# Editing a nanobody against RelE

The target was the bacterial addiction module toxin RelE.

Target sequence: MSFKIIPTGHFKDQVRSLMRKYPRIRQDLRELDRILRENPYAGVSLGQHAHKLRLGSADMARGKRGGYRVITYVNDGAGKIRLLTIYAKPRKADISDAEIKYILEKEGML

Starting nanobody, numbered sequentially like the target: DVQLQESGGGLVQAGGSLRLSCAASGSITSMNAVGWWRQAPGKEREFVARILQNGDILLADSVKGRFTISIDSAENTLALQMNRLKPEDTAVYYCFAAIGRMYWGQGTQVTVSS

All structures and outcomes here were computed, and no binding was tested experimentally.

## CDR1 and the target's Asn39

The first candidate, p.Asn32Leu in CDR1, was predicted to be harmful. The binder's Asn32 had hydrogen-bonded to the target's Asn39 and packed against its Tyr41. Leucine kept the packing but had no polar group for the bond, which probably explained the loss.

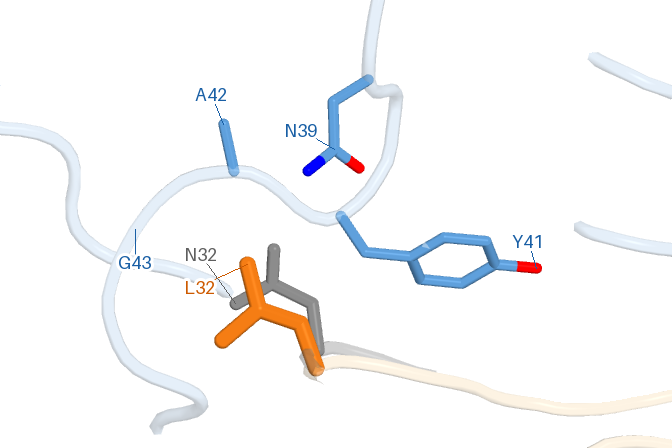
The p.Asn32Leu edit beside Asn39 and Tyr41, with the old side chain gray, the new one orange and target residues blue. Dashes in these pictures mark polar contacts in a single prediction; some don't hold up in repeat predictions, and the text doesn't count them.

At the same position, p.Asn32Tyr was predicted to be very harmful. Tyrosine hydrogen-bonded to the target's Glu38 instead of Asn39 and left Tyr41. The pose shifted, drawing the binder's framework Trp37 off the target's Met1 and Phe3, so the ring seemed too large for the original arrangement.

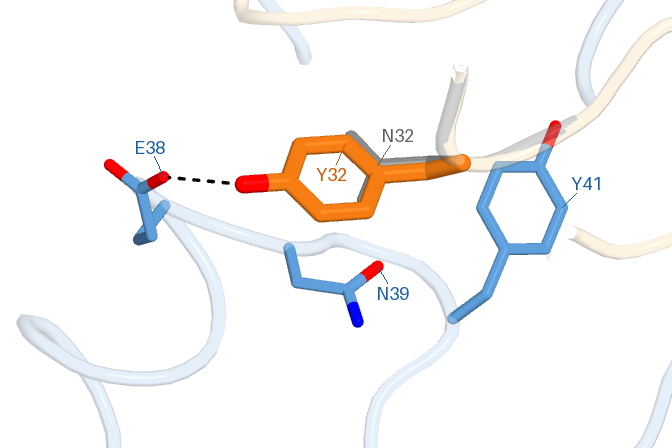
The p.Asn32Tyr edit near target Glu38, Asn39 and Tyr41, with the old binder overlaid on the new pose.

## The CDR2 and CDR3 surfaces

Pairing p.Leu52Phe in CDR2 with p.Ile99Leu in CDR3 was very harmful in the prediction. The binder's Leu52 had rested against the target's Tyr41 and His51, while Ile99 only grazed Asn39. The candidate could not be docked with confidence, leaving no contacts to explain the result.

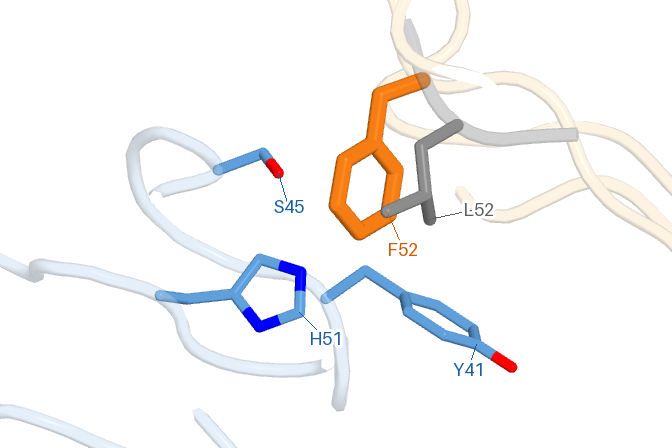
The p.Leu52Phe edit with target Tyr41, Ser45 and His51.

The CDR2 edit p.Leu58Phe was predicted to be harmless, with no real gain. Phenylalanine lay against the target's His49 and Asp76 just as leucine had, suggesting room for either large hydrophobic group. The baseline kept leucine.

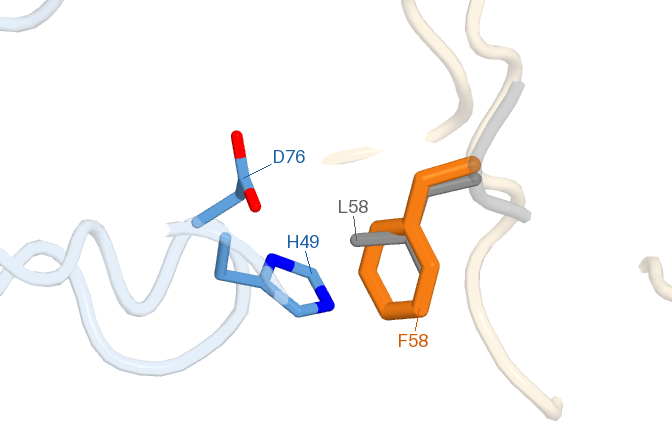
The p.Leu58Phe edit with target His49 and Asp76.

In CDR3, p.Arg101His came out as neutral. Histidine preserved arginine's packing on the target's Glu38 and added a hydrogen bond, perhaps offsetting the loss of a positive charge near that acid. It was not carried forward.

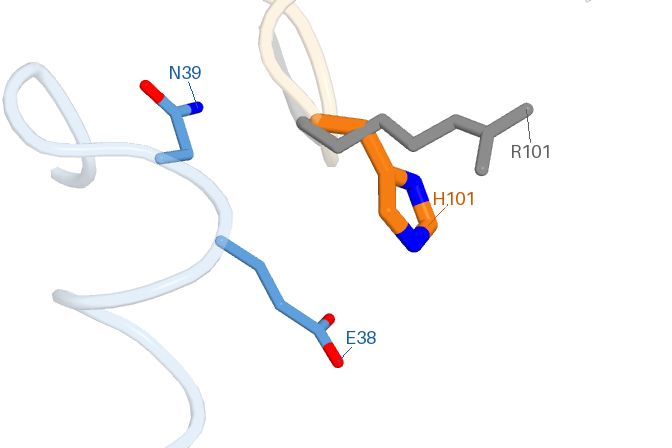
The p.Arg101His edit with target Glu38 and Asn39.

## Around the target's Tyr41 and Asp76

Combining p.Asn32Leu with p.Leu58Ser was predicted to do great harm. The binder's Leu32 now only brushed the target's Asn39 and Tyr41, and Ser58 hardly reached His49 and Asp76. Since p.Asn32Leu alone had cost less, the small serine probably added to the damage.

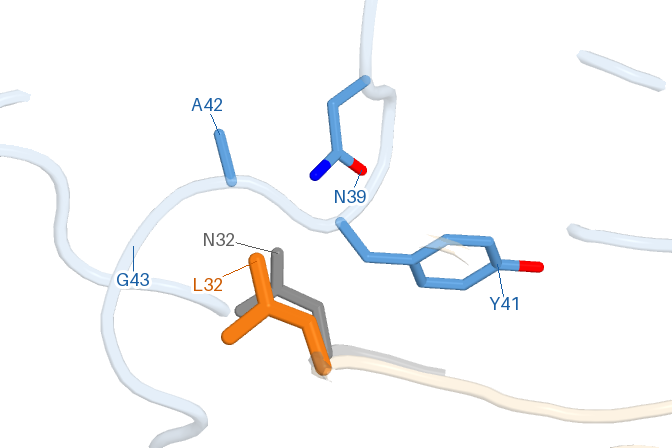
The p.Asn32Leu edit with target Asn39, Tyr41, Ala42 and Gly43.

The candidate with p.Asn32Ser and p.Asn54Val was also modelled as very harmful. Serine, though polar, seemed too short to maintain the bond to the target's Asn39. In CDR2, valine could only pack against the target's Ser45, where asparagine had hydrogen-bonded. Either loss could have mattered.

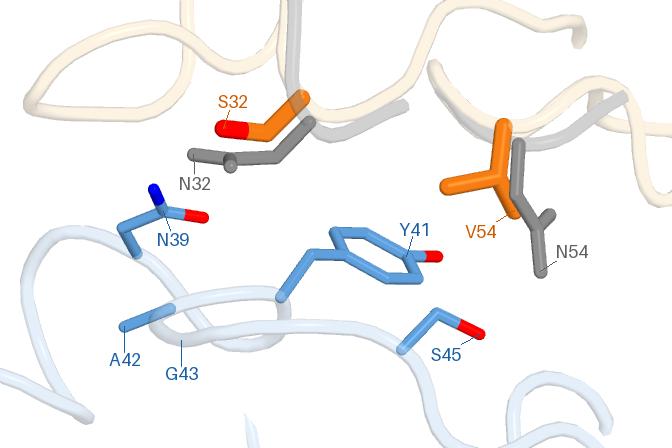
The p.Asn32Ser and p.Asn54Val edits with target Asn39, Tyr41 and Ser45.

For p.Arg50Lys in CDR2 with p.Ala98Tyr in CDR3, the prediction was severe harm. Lysine retained arginine's salt bridge to the target's Asp76 and hydrogen-bonded to His49. Tyrosine spread beyond alanine's contact with the target's Tyr41 onto Phe3 and Pro40. The pose moved and the binder's Trp37 left the target's N-terminus, possibly because of the added bulk, though neither edit was tested alone.

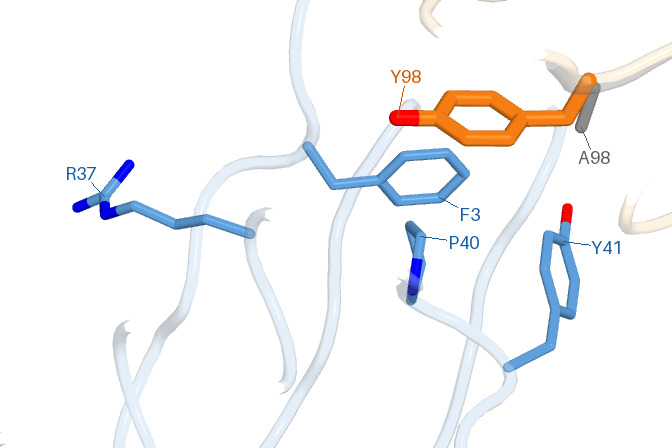
The p.Ala98Tyr edit near target Phe3, Pro40 and Tyr41, with the old binder overlaid on the new pose.

On its own, p.Asn32Gly was predicted to be very harmful. Without a side chain, the position made no lasting contact with the target. Leucine, tyrosine, serine and glycine had all lost the bond to its Asn39, suggesting that asparagine's amide and reach both mattered.

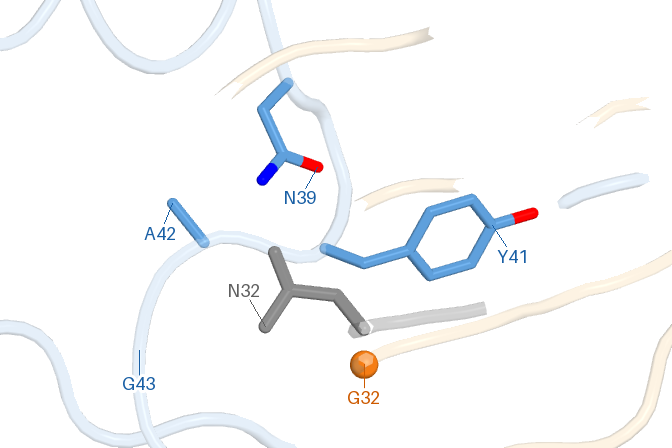
The p.Asn32Gly edit with target Asn39, Tyr41, Ala42 and Gly43.

Together, p.Gly100Ala and p.Met102Trp in CDR3 were computed to be highly harmful. Alanine, like glycine, scarcely met the target. Tryptophan kept methionine's backbone hydrogen bond to the target's Glu38 and its packing on Pro40 and Tyr41, and also reached Phe3. The binder's Ile99 even gained a backbone bond to Asn39, so the contacts did not explain the decline.

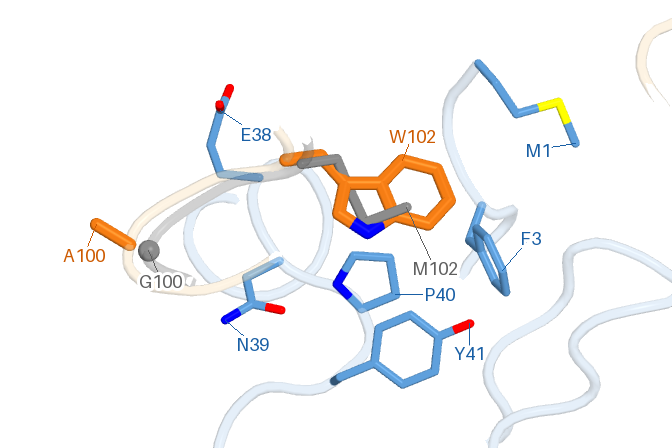
The p.Gly100Ala and p.Met102Trp edits with target Phe3, Glu38, Pro40 and Tyr41.

The pair p.Ala33Leu and p.Leu58Glu was predicted to be very harmful, and yielded no reliable pose. The binder's Ala33, in CDR1, had sat against the target's Tyr41, and Leu58 against His49 and Asp76. Crowding the tyrosine and placing an acid beside the aspartate were both plausible causes.

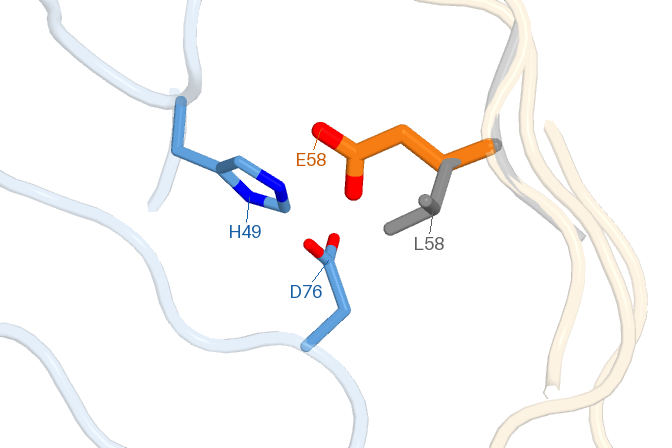
The p.Leu58Glu edit near target His49 and Asp76, with the variant overlaid on the earlier pose.

## The target's Ser45 to His51 stretch and its neighbours

The CDR2 edit p.Asp56Thr was predicted to be helpful. Aspartate had only skimmed the target's Ser45 and Gly47, whereas the uncharged, branched threonine packed against Gln48. The binder's Arg50 gained hydrogen bonds to that glutamine's side chain and backbone, and packed on Asp76. This apparently outweighed losing the binder's Asn54 bond to Ser45 and its Leu58 contact with His49. The candidate became the baseline.

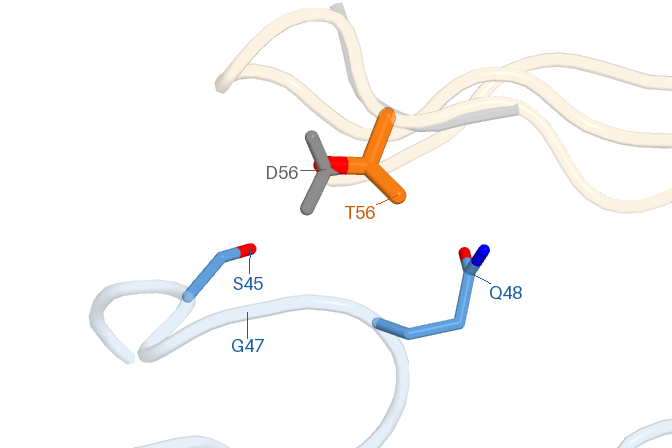
The p.Asp56Thr edit with target Ser45, Gly47 and Gln48.

On that background, p.Met102Tyr was modelled as very harmful. Methionine had lain over the target's Pro40 and Tyr41, with its backbone bonded to Glu38, but the tyrosine variant found no dependable placement. Taken with the tryptophan candidate, this hinted that a flexible chain fitted better than a rigid ring.

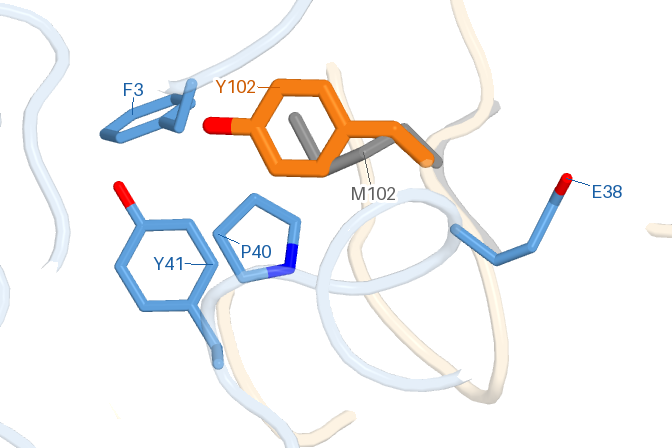
The p.Met102Tyr edit near target Glu38, Pro40 and Tyr41, with the variant overlaid on the earlier pose.

Making p.Leu58Ala alongside p.Ile99Leu brought large predicted harm. Alanine gave up leucine's packing on the target's Gln48 and Asp76, and the binder's Thr56 and Arg50 both lost contact with the Gln48 side chain. Position 99 remained marginal, so lost bulk at 58 was the likelier, though unproven, cause.

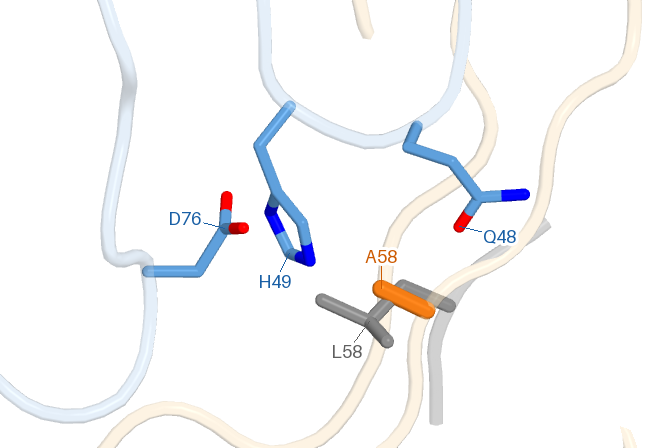
The p.Leu58Ala edit with target Gln48, His49 and Asp76.

The CDR2 pair p.Leu52Glu and p.Gln53Lys was predicted to be strongly harmful. Glutamate left the target's Tyr41 to hydrogen-bond with Ser45 and His51, while the binder's Arg50 lost its bond to the Gln48 backbone. Neither residue at 53 held a target contact, which pointed tentatively to the charge at a formerly hydrophobic position 52.

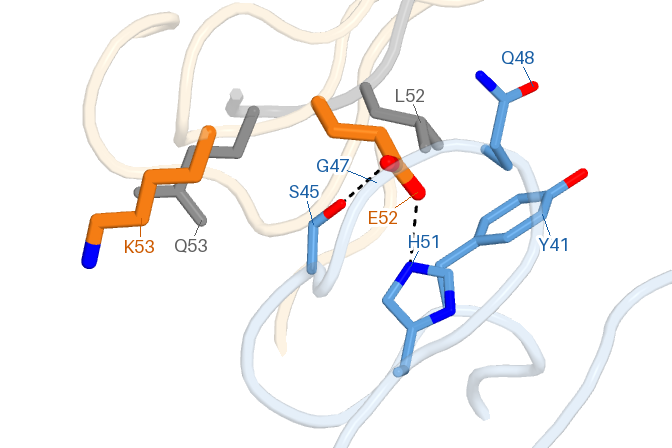
The p.Leu52Glu and p.Gln53Lys edits with target Tyr41, Ser45, Gln48 and His51.

In CDR1, p.Ala33Val came out as harmful. Valine still packed on the target's Tyr41, but the binder's neighbouring Asn32 no longer did, and its Leu58 slipped off Gln48. As the earlier leucine had also suggested, there seemed to be little room here for more than a methyl group.

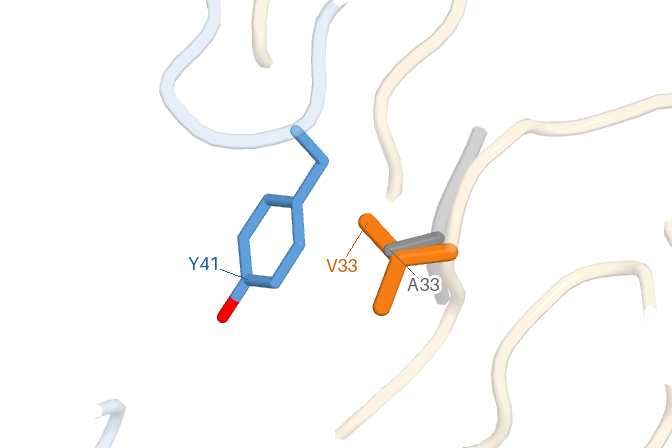
The p.Ala33Val edit with target Tyr41.

## CDR3 and CDR2 on either side of the target's Tyr41

The CDR3 edits p.Phe96Met and p.Gly100Thr were jointly predicted to be helpful. Methionine made less contact with the target's Tyr41 than phenylalanine had, and threonine, like glycine, only grazed Glu38 and Asn39. Nearby, the binder's Ile99 gained a backbone hydrogen bond to Asn39, and its Met102 traded Tyr41 for Phe3, which its Trp37 released.

The loop may have settled better, although the Ile99 bond had also appeared in the p.Gly100Ala and p.Met102Trp candidate and so was no guarantee. Neither edit could be credited alone, and both entered the baseline.

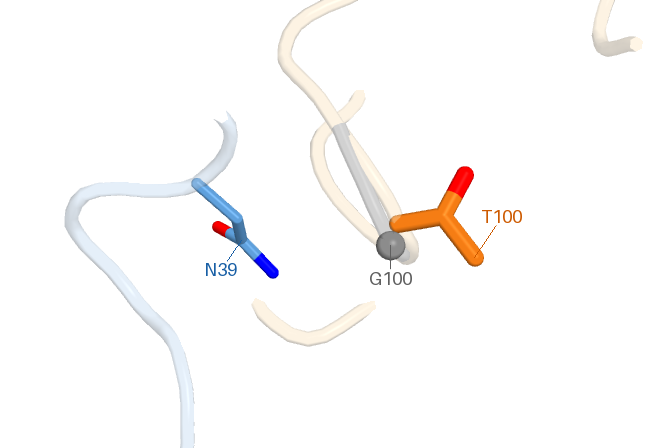
The p.Gly100Thr edit with target Asn39.

Tried by itself, p.Leu52Phe was predicted to be very harmful. The ring kept leucine's contacts with the target's Tyr41 and His51 and spread onto Ser45, Gly47, Gln48 and His49. However, the binder lost hydrogen bonds from Arg50 and Ile57 to Gln48, and from Asn54 to Gly47. The extra bulk appeared to disrupt that network.

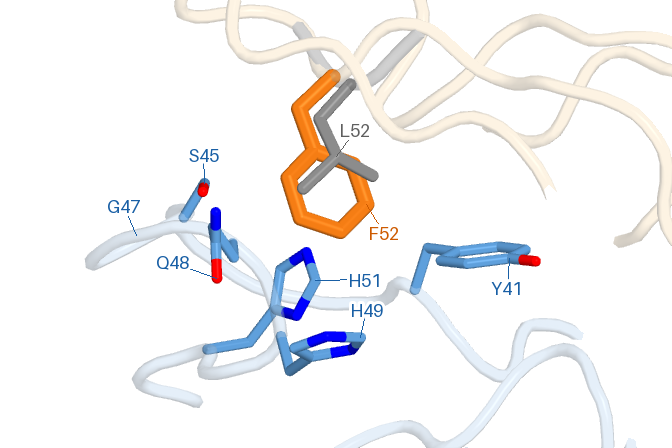
The p.Leu52Phe edit with target Tyr41, Ser45, Gly47, Gln48, His49 and His51.

With p.Arg50Gly and p.Leu52Ile, the prediction was severe harm, and the binder could not be placed reliably. Glycine removed the side chain that had linked the target's Asp76 and Gln48, a likely cause, but isoleucine's different branching beside Tyr41 and His51 could also have contributed.

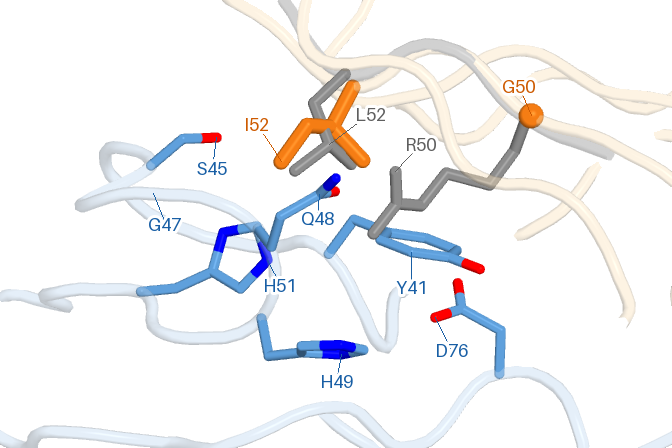
The p.Arg50Gly and p.Leu52Ile edits near target Tyr41, Gln48, His51 and Asp76, with the variant overlaid on the earlier pose.

## The whole interface

The best design carried p.Asp56Thr, p.Phe96Met and p.Gly100Thr. It was predicted to be far better than the start, with a confidently modelled interface.

Final sequence: DVQLQESGGGLVQAGGSLRLSCAASGSITSMNAVGWWRQAPGKEREFVARILQNGTILLADSVKGRFTISIDSAENTLALQMNRLKPEDTAVYYCMAAITRMYWGQGTQVTVSS

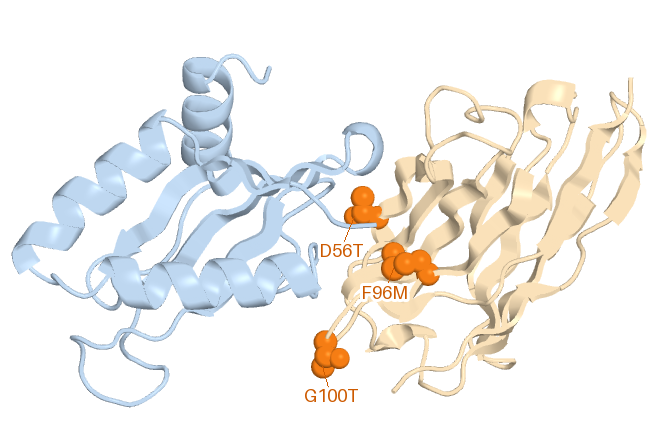
The final complex, with the target pale blue, the binder pale orange and the changed side chains as orange spheres.

Around the target's Tyr41, the predictions favored a close fit: asparagine at binder position 32 to bond with Asn39, alanine at 33 and leucine at 52. Toward the target's Gln48 and Asp76, they favored arginine at 50 to engage both, threonine at 56, and leucine at 58, where phenylalanine was also tolerated. The binder's Asn54 and Ile57 added hydrogen bonds along that loop, while its framework Trp37 covered the target's Met1, and its Phe47 lay on Asp76 and Gly77.

In CDR3, the models preferred methionine at 96 paired with threonine at 100, and methionine at 102 against the target's Phe3 and Pro40, with backbone bonds to Glu38 and Asn39. They argued against replacing the binder's Asn32, enlarging 33 or 52, or putting a ring at 102. On the weaker evidence of paired edits, they also disfavored acids at 52 or 58, small residues at 50 or 58, and bulk at 98.